Designing a nanobody against an Acinetobacter regulator of ribonuclease activity B domain-containing protein

This site mixes acidic side chains with aromatic rings and exposed backbone, so a binder must cover nonpolar surface while compensating the polar groups it takes out of water. The target is a regulator of ribonuclease activity B domain-containing protein from Acinetobacter, and the binder is a 116-residue nanobody. Every structure and outcome here is computed, and none comes from an assay.

Target sequence: MQNEIDEASTLNTLNRMSNAGLDLTQPRLFDFQLWLPNQGAAIQISQEVFNMGFKASIYQDDEDRSWTCECSKVIIPSFENVIEIERKLHFLAQSYDGYSDGFGTMG

Starting design: QVQLVESGGGLVQPRGSLRLSCAASGFTYGILGMSWYRQAPGKEREMVSTIRFRFGITNYSDSVKGRFTISRDNAKNTVYLHMNSLKPEDTAVYYCNAKASYGSPWGQGTQVTVSS

In silico complex, binder last:
Amino acid sequence: MQNEIDEASTLNTLNRMSNAGLDLTQPRLFDFQLWLPNQGAAIQISQEVFNMGFKASIYQDDEDRSWTCECSKVIIPSFENVIEIERKLHFLAQSYDGYSDGFGTMG
Amino acid sequence: QVQLVESGGGLVQPRGSLRLSCAASGFTYGILGMSWYRQAPGKEREMVSTIRFRFGITNYSDSVKGRFTISRDNAKNTVYLHMNSLKPEDTAVYYCNAKASYGSPWGQGTQVTVSS
């Protein structure tokens, strides 16, 4: 399992959002996706991220039968804020044999 | 505007090879991965292969394991399906599908025909 988030990938995603006209200096609801190997892990991590101030939902991925925890929070999505969140969530997910899969926002 | 553009389909002999491409553009949100599906006439659409972008994790249906390979261009939102050892039963329209935060858009499809 990879130990660190690829900063270049995160920056590229934020640049694409900005180039498409999203104002990333404003508070926006961001969704962070965590991959988990089973339902028990997804349930546990959803409770933990809720206690960290996220809204959380879980579902099973129909393509590979893994589980996803979607963590949502209103943030000002600077690179520093986003990468800090991704790293915290990735570290947490690793304790459940999972990882941070990515992030997005409504346009 | 959001677009997925497939290419690379065509007519090929059995045991031949093809490479399909799917390029994603116009997304204002993160793309977490891409998948290939196929649909033969009179059959249900079925998953062929998936790739998750963060760590390059792939999955394959049993019918294509060992013959097909999904890969990604690291610099782009573009994925490939390398199809080897093609069989007549691989004949189908192949669709790419993006796994994104806000929906799962589809490409237009590209026809792959494996002649007997």

Residues are numbered sequentially along each chain, without an antibody scheme. At the start, the binder's CDR1 loop lays L32 against target Q33 and G102. In CDR2, R52 forms salt bridges with target D61, D64 and D101, and R54 with E86. In CDR3, K99 pairs with target D61 and E63. Each trial alters the best design so far, called the working design.

Should we expect weaker binding from T to I at position 50, R to H at position 54 and N to W at position 59? Result: Yes, much weaker binding is predicted. Binder H54 touches target I5 and D101 but lacks arginine's salt bridge to E86 and hydrogen bonds to S100. Binder I50 still meets target E63, while position 59 loses target D64. The lost polar contacts may contribute, but no change is tested alone.

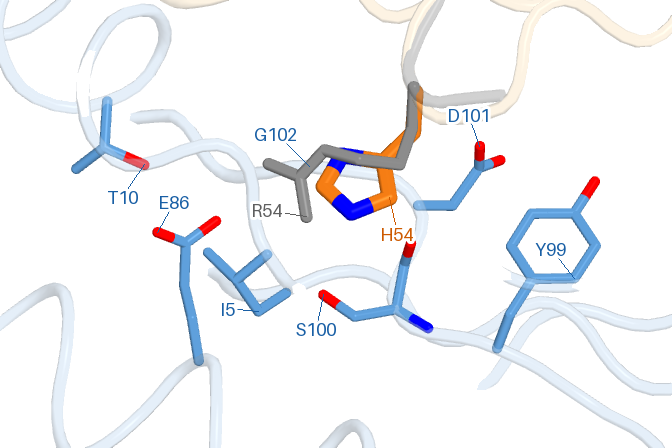
R to H at position 54 near target E86 and S100, with the old side chain gray, the new one orange and target residues blue. Only one of the repeated predictions is pictured each time, with dashes for its possible hydrogen bonds; only those that persist from model to model count as bonds in the text.

Do G to F at position 30, R to N at position 52 and F to T at position 55 affect binding at all? Result: Yes, they greatly weaken predicted binding, and no reliable pose emerges. Binder R52 had paired with acidic side chains, and F55 had rested on target H90 and Y99. Short, neutral replacements probably cannot fill those roles.

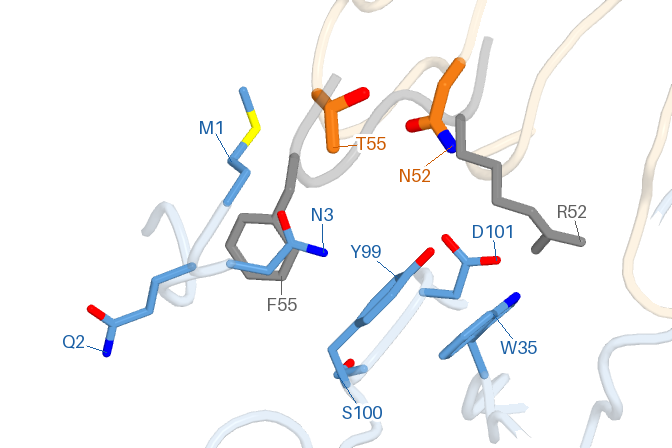
F to T at position 55 and R to N at position 52, near target W35, Y99 and D101.

If only improvements are worth keeping, do Y to W at position 29, F to H at position 55 and N to K at position 97 qualify? Result: They do not; predicted binding is flat. Binder K97 gains a salt bridge to target E63, but H55 loses target H90, and W29 only grazes the surface. Binder R54 also loses its hydrogen bonds to target S100, so gains and losses may cancel.

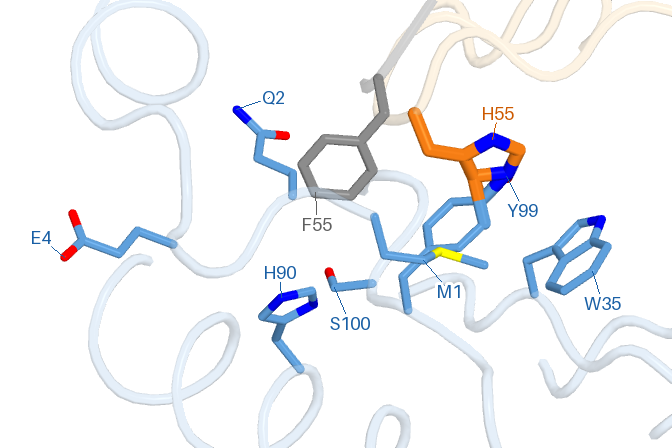
F to H at position 55, near target H90 and Y99.

If the binder carried F to Q at position 55, I to Y at position 57 and Y to H at position 102, would it bind more strongly? Result: No, it is predicted to weaken. Binder Q55 hydrogen-bonds to target Y99 but leaves H90, and position 57 moves from target Y99 to D64. Binder H102 keeps tyrosine's contacts, which suggests that the cost lies in CDR2.

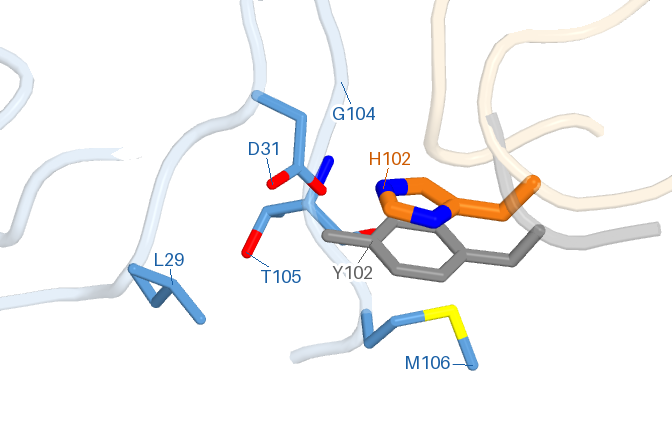
Y to H at position 102, near target D31, T105 and M106.

Would one anticipate poorer binding with L to F at position 32, R to V at position 54 and F to L at position 55? Result: No, better binding is predicted, and all three changes enter the working design. The larger binder F32 extends along the target strand to F103 and G104. Binder V54 gives up the salt bridge and lies against target D101 and G102, while L55 meets target W35, Y99 and D101. Broader packing may outweigh the lost charge pair.

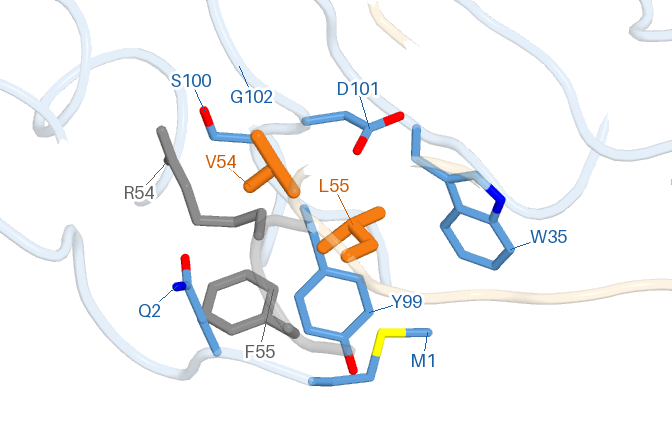
F to L at position 55 and R to V at position 54, near target W35, Y99 and D101.

Do Y to K at position 29, R to K at position 52 and S to N at position 101 make any difference? Result: Yes, computed binding falls sharply, leaving no dependable pose. In the working design, binder Y29 lies on target R16, M17 and A20, and R52 spans an acidic cluster. Lysine may be a poor substitute for either the ring or the branched guanidinium group.

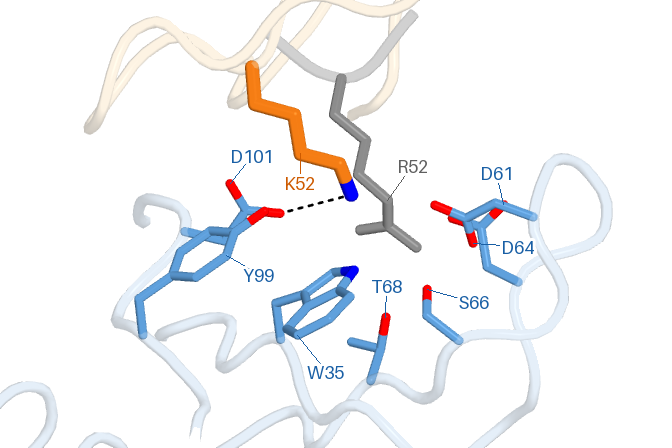
R to K at position 52, near target D61, D64 and D101.

Do L to F at position 55, S to L at position 101 and Y to G at position 102 earn a place by improving binding? Result: They do; predicted binding rises, and all three are carried forward. Binder L101 trades serine's hydrogen bond to target Q33 for packing on D31, G104, T105 and M106, while binder G102 scarcely reaches the target. The restored F55 covers target H90, Y99 and the N-terminal segment. Added nonpolar contact plausibly explains the gain.

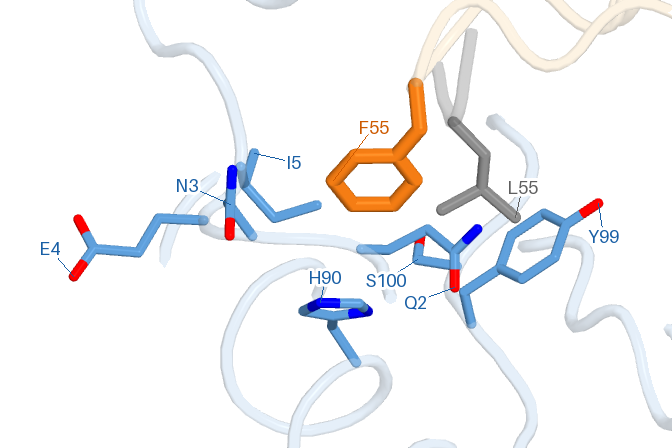
L to F at position 55, near target N3, H90 and Y99, with the old binder laid onto the new pose.

Would binding strengthen with G to N at position 30, F to P at position 32 and V to R at position 54? Result: No, it is predicted to weaken greatly. The pose shifts: binder P32 lacks the ring's contacts with target G102 and F103, and F55 leaves target E4 and H90. New hydrogen bonds from binder N30 and R54 apparently do not compensate. Proline may distort CDR1.

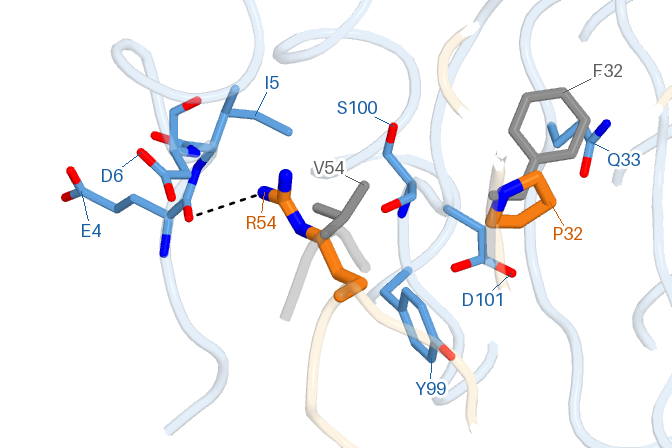
V to R at position 54 and F to P at position 32, near target E4, Q33 and S100.

Should we anticipate a loss from Y to F at position 29, V to R at position 54 and L to S at position 101? Result: Yes, a large loss is predicted. Binder R54 pairs with target E86, and F29 keeps a backbone hydrogen bond to target T105. However, binder S101 leaves leucine's patch for target E70, and S35 loses its bond to target E63. These losses may outweigh the salt bridge.

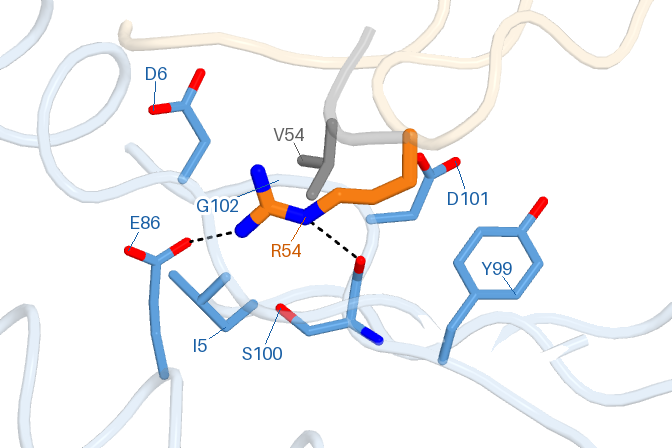
V to R at position 54, near target E86, S100 and D101.

Does binding respond to Y to M at position 29 and R to K at position 52? Result: Yes, modelled binding weakens. Binder M29 keeps the backbone bond to target T105. Binder K52 still pairs with target D101 but loses D61, D64 and W35, which suggests that positive charge alone cannot replace arginine's reach and shape.

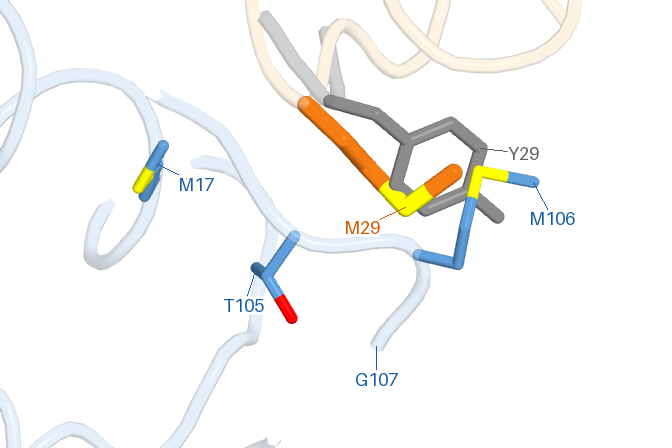
Y to M at position 29, near target T105 and M106.

Do F to L at position 32, V to N at position 54 and L to D at position 101 qualify as an improvement? Result: They do not; predicted binding drops steeply, and the pose is uncertain. Binder L101 had rested against target D31, where aspartate would probably be repelled. Shrinking binder F32 may also cost packing on the target strand.

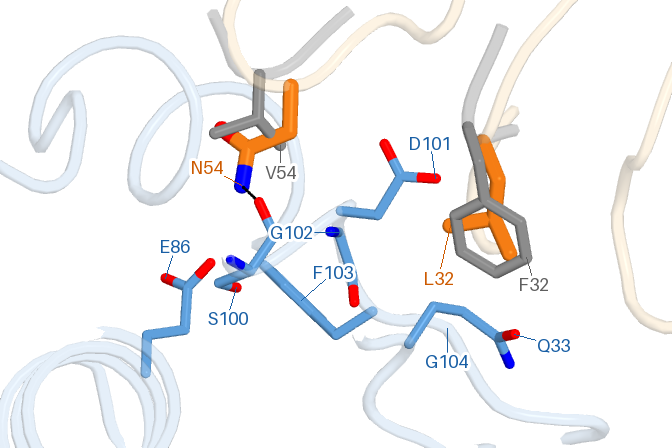
F to L at position 32 and V to N at position 54, near target Q33, D101 and F103.

With Y to F at position 29, M to I at position 34 and V to R at position 54, would the binder hold more tightly? Result: No, a weaker hold is predicted. Binder F29 reaches target L22 and G107, R54 pairs with target E86, and I34 makes no lasting contact. Binder S35 and Y37 lose their hydrogen bonds to target E63. These mixed contacts do not clearly explain the decline.

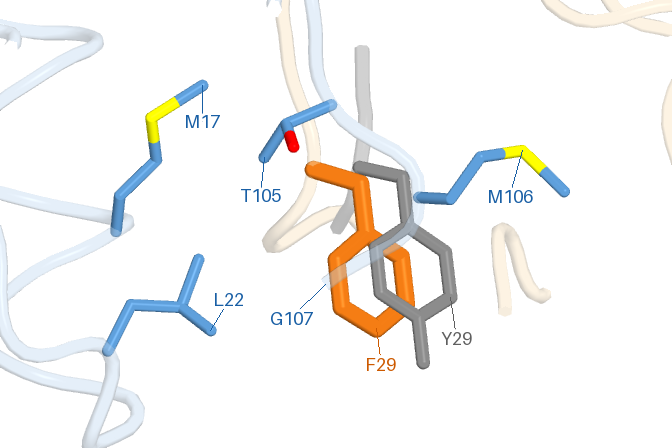
Y to F at position 29, near target L22, T105 and G107.

Is weaker binding to be expected from F to M at position 27, R to I at position 52 and N to H at position 97? Result: Yes, far weaker binding is computed, with no trustworthy pose. Binder F27 and N97 had little contact to lose, so the likeliest cause is that I52 cannot pair with the target's aspartates.

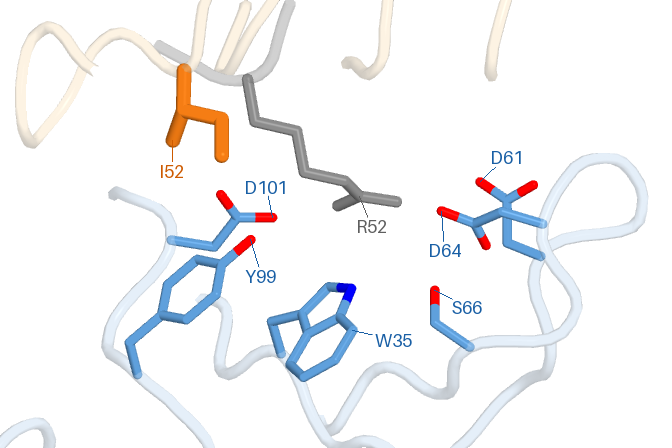
R to I at position 52, near target W35, D61 and D64.

Do V to R at position 54 and I to Y at position 57 do anything to binding? Result: Yes, they strengthen predicted binding, and both join the working design. Where valine only touched target D101, binder R54 adds salt bridges to D6 and E86 and hydrogen bonds to S9 and T10. Binder Y57 stays on target Y99 and adds a hydrogen bond to N3. Each change also appears in weaker variants, so its value seems to depend on its surroundings.

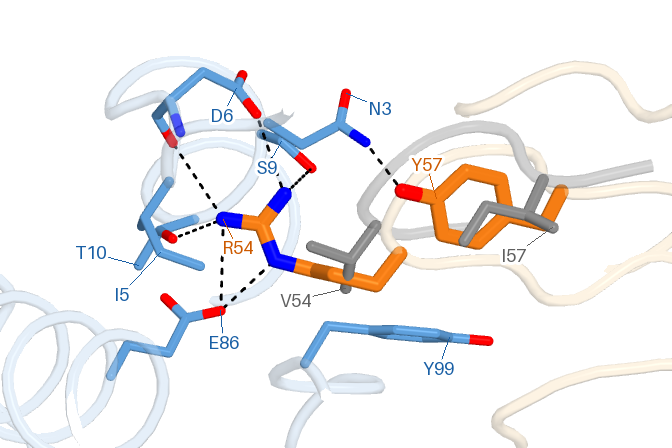
V to R at position 54 and I to Y at position 57, near target N3, D6, E86 and Y99.

If stronger binding is the requirement, do R to E at position 52 and K to Y at position 99 meet it? Result: They do not; predicted binding is far weaker, and no pose is convincing. The changes remove the binder's positive partners for target D61, E63, D64 and D101, and glutamate probably adds repulsion.

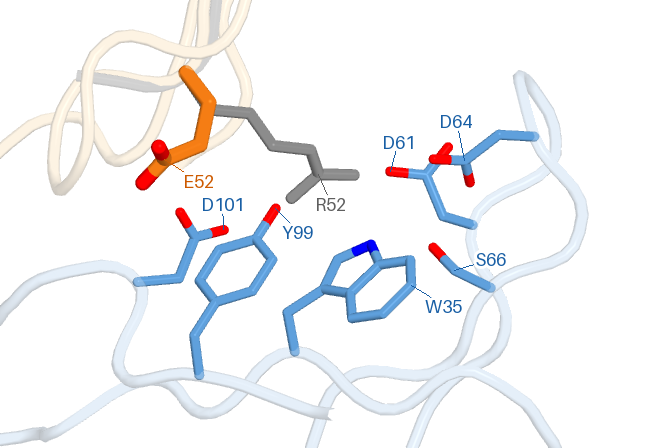
R to E at position 52, near target D61, D64 and D101, with the variant laid onto the earlier pose.

Would a binder carrying F to I at position 27, Y to G at position 29 and F to L at position 32 bind better? Result: No, it is predicted to bind much less well. Binder F27 and Y29 had covered the target around L22, whereas I27 meets only target A20 and G29 hardly makes contact. Binder L32 loses target G104. This broad surface seems to suit large rings.

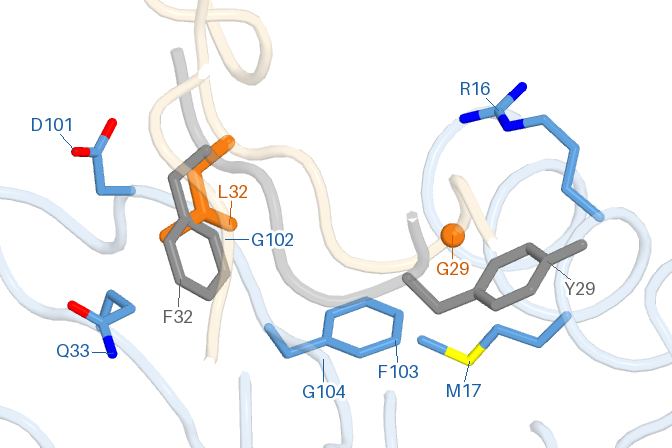
F to L at position 32 and Y to G at position 29, near target R16, M17 and G104.

Would one expect binding to suffer from F to Y at position 32, R to K at position 52 and Y to L at position 57? Result: Yes, weaker binding is predicted. Binder K52 again loses target D61 and D64, Y32 loses target G104, and L57 cannot hydrogen-bond to target N3. Any of these may contribute.

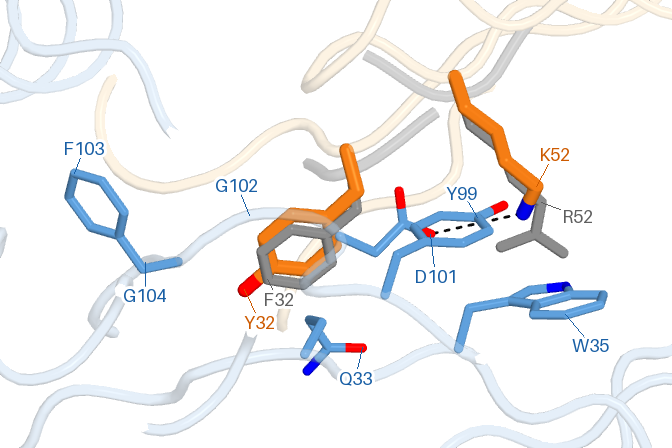
F to Y at position 32 and R to K at position 52, near target Q33, W35 and D101.

Do R to T at position 52, K to R at position 99 and L to F at position 101 alter binding? Result: Yes, modelled binding weakens greatly, and the binder cannot be placed with confidence. Binder R99 retains a positive charge, but T52 is short and neutral, making lost pairing with the target's aspartates a plausible cause.

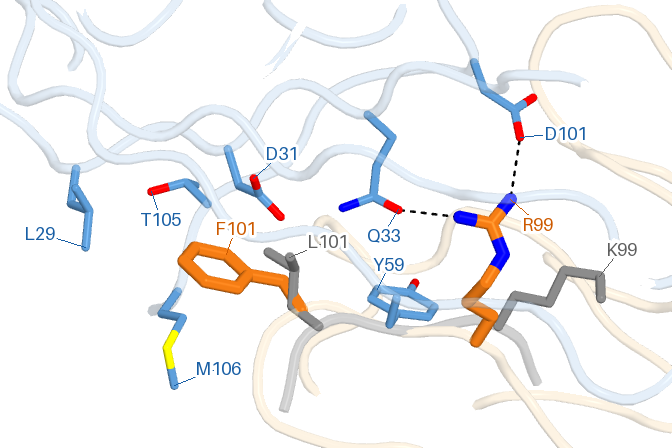
L to F at position 101 and K to R at position 99, near target D31, Q33 and M106.

The best design overall is the working design formed by V to R at position 54 and I to Y at position 57, and it is predicted to bind far better than the start. It differs from the start at F32, Y57, L101 and G102, since R54 and F55 have returned to their original identities.

Final design: QVQLVESGGGLVQPRGSLRLSCAASGFTYGIFGMSWYRQAPGKEREMVSTIRFRFGYTNYSDSVKGRFTISRDNAKNTVYLHMNSLKPEDTAVYYCNAKALGGSPWGQGTQVTVSS

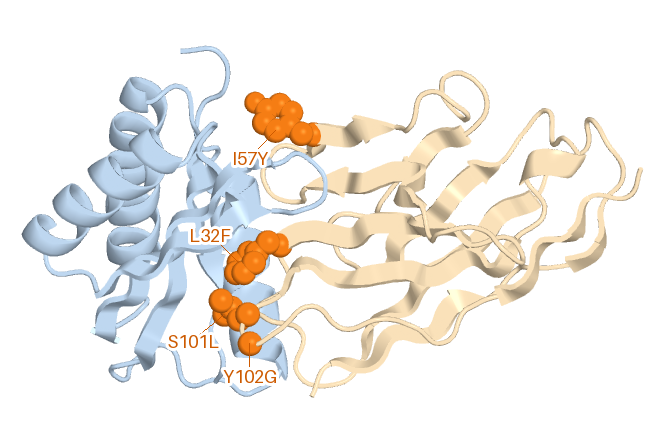
The final complex, with the target pale blue, the binder pale orange and side chains that differ from the start as orange spheres.

The predictions favor a binder that meets the target's acidic cluster with R52 and K99, supported by hydroxyl groups from binder S35, Y37 and T50 around target E63. Every variant lacking R52 fares worse, even with lysine there, although each carries other changes. Position 54 accepts valine or arginine depending on context, with arginine favored alongside Y57, where it reaches target D6 and E86.

Around these charges, the predictions favor aromatic rings at binder positions 27 and 29, and phenylalanine at 32 against the target strand. They also favor rings at 55 and 57 around target Y99, and leucine at 101 with glycine beside it. They argue against replacing R52, placing acidic side chains near the target's aspartates, stripping CDR1 of its rings, or gaining a salt bridge at the expense of established contacts elsewhere.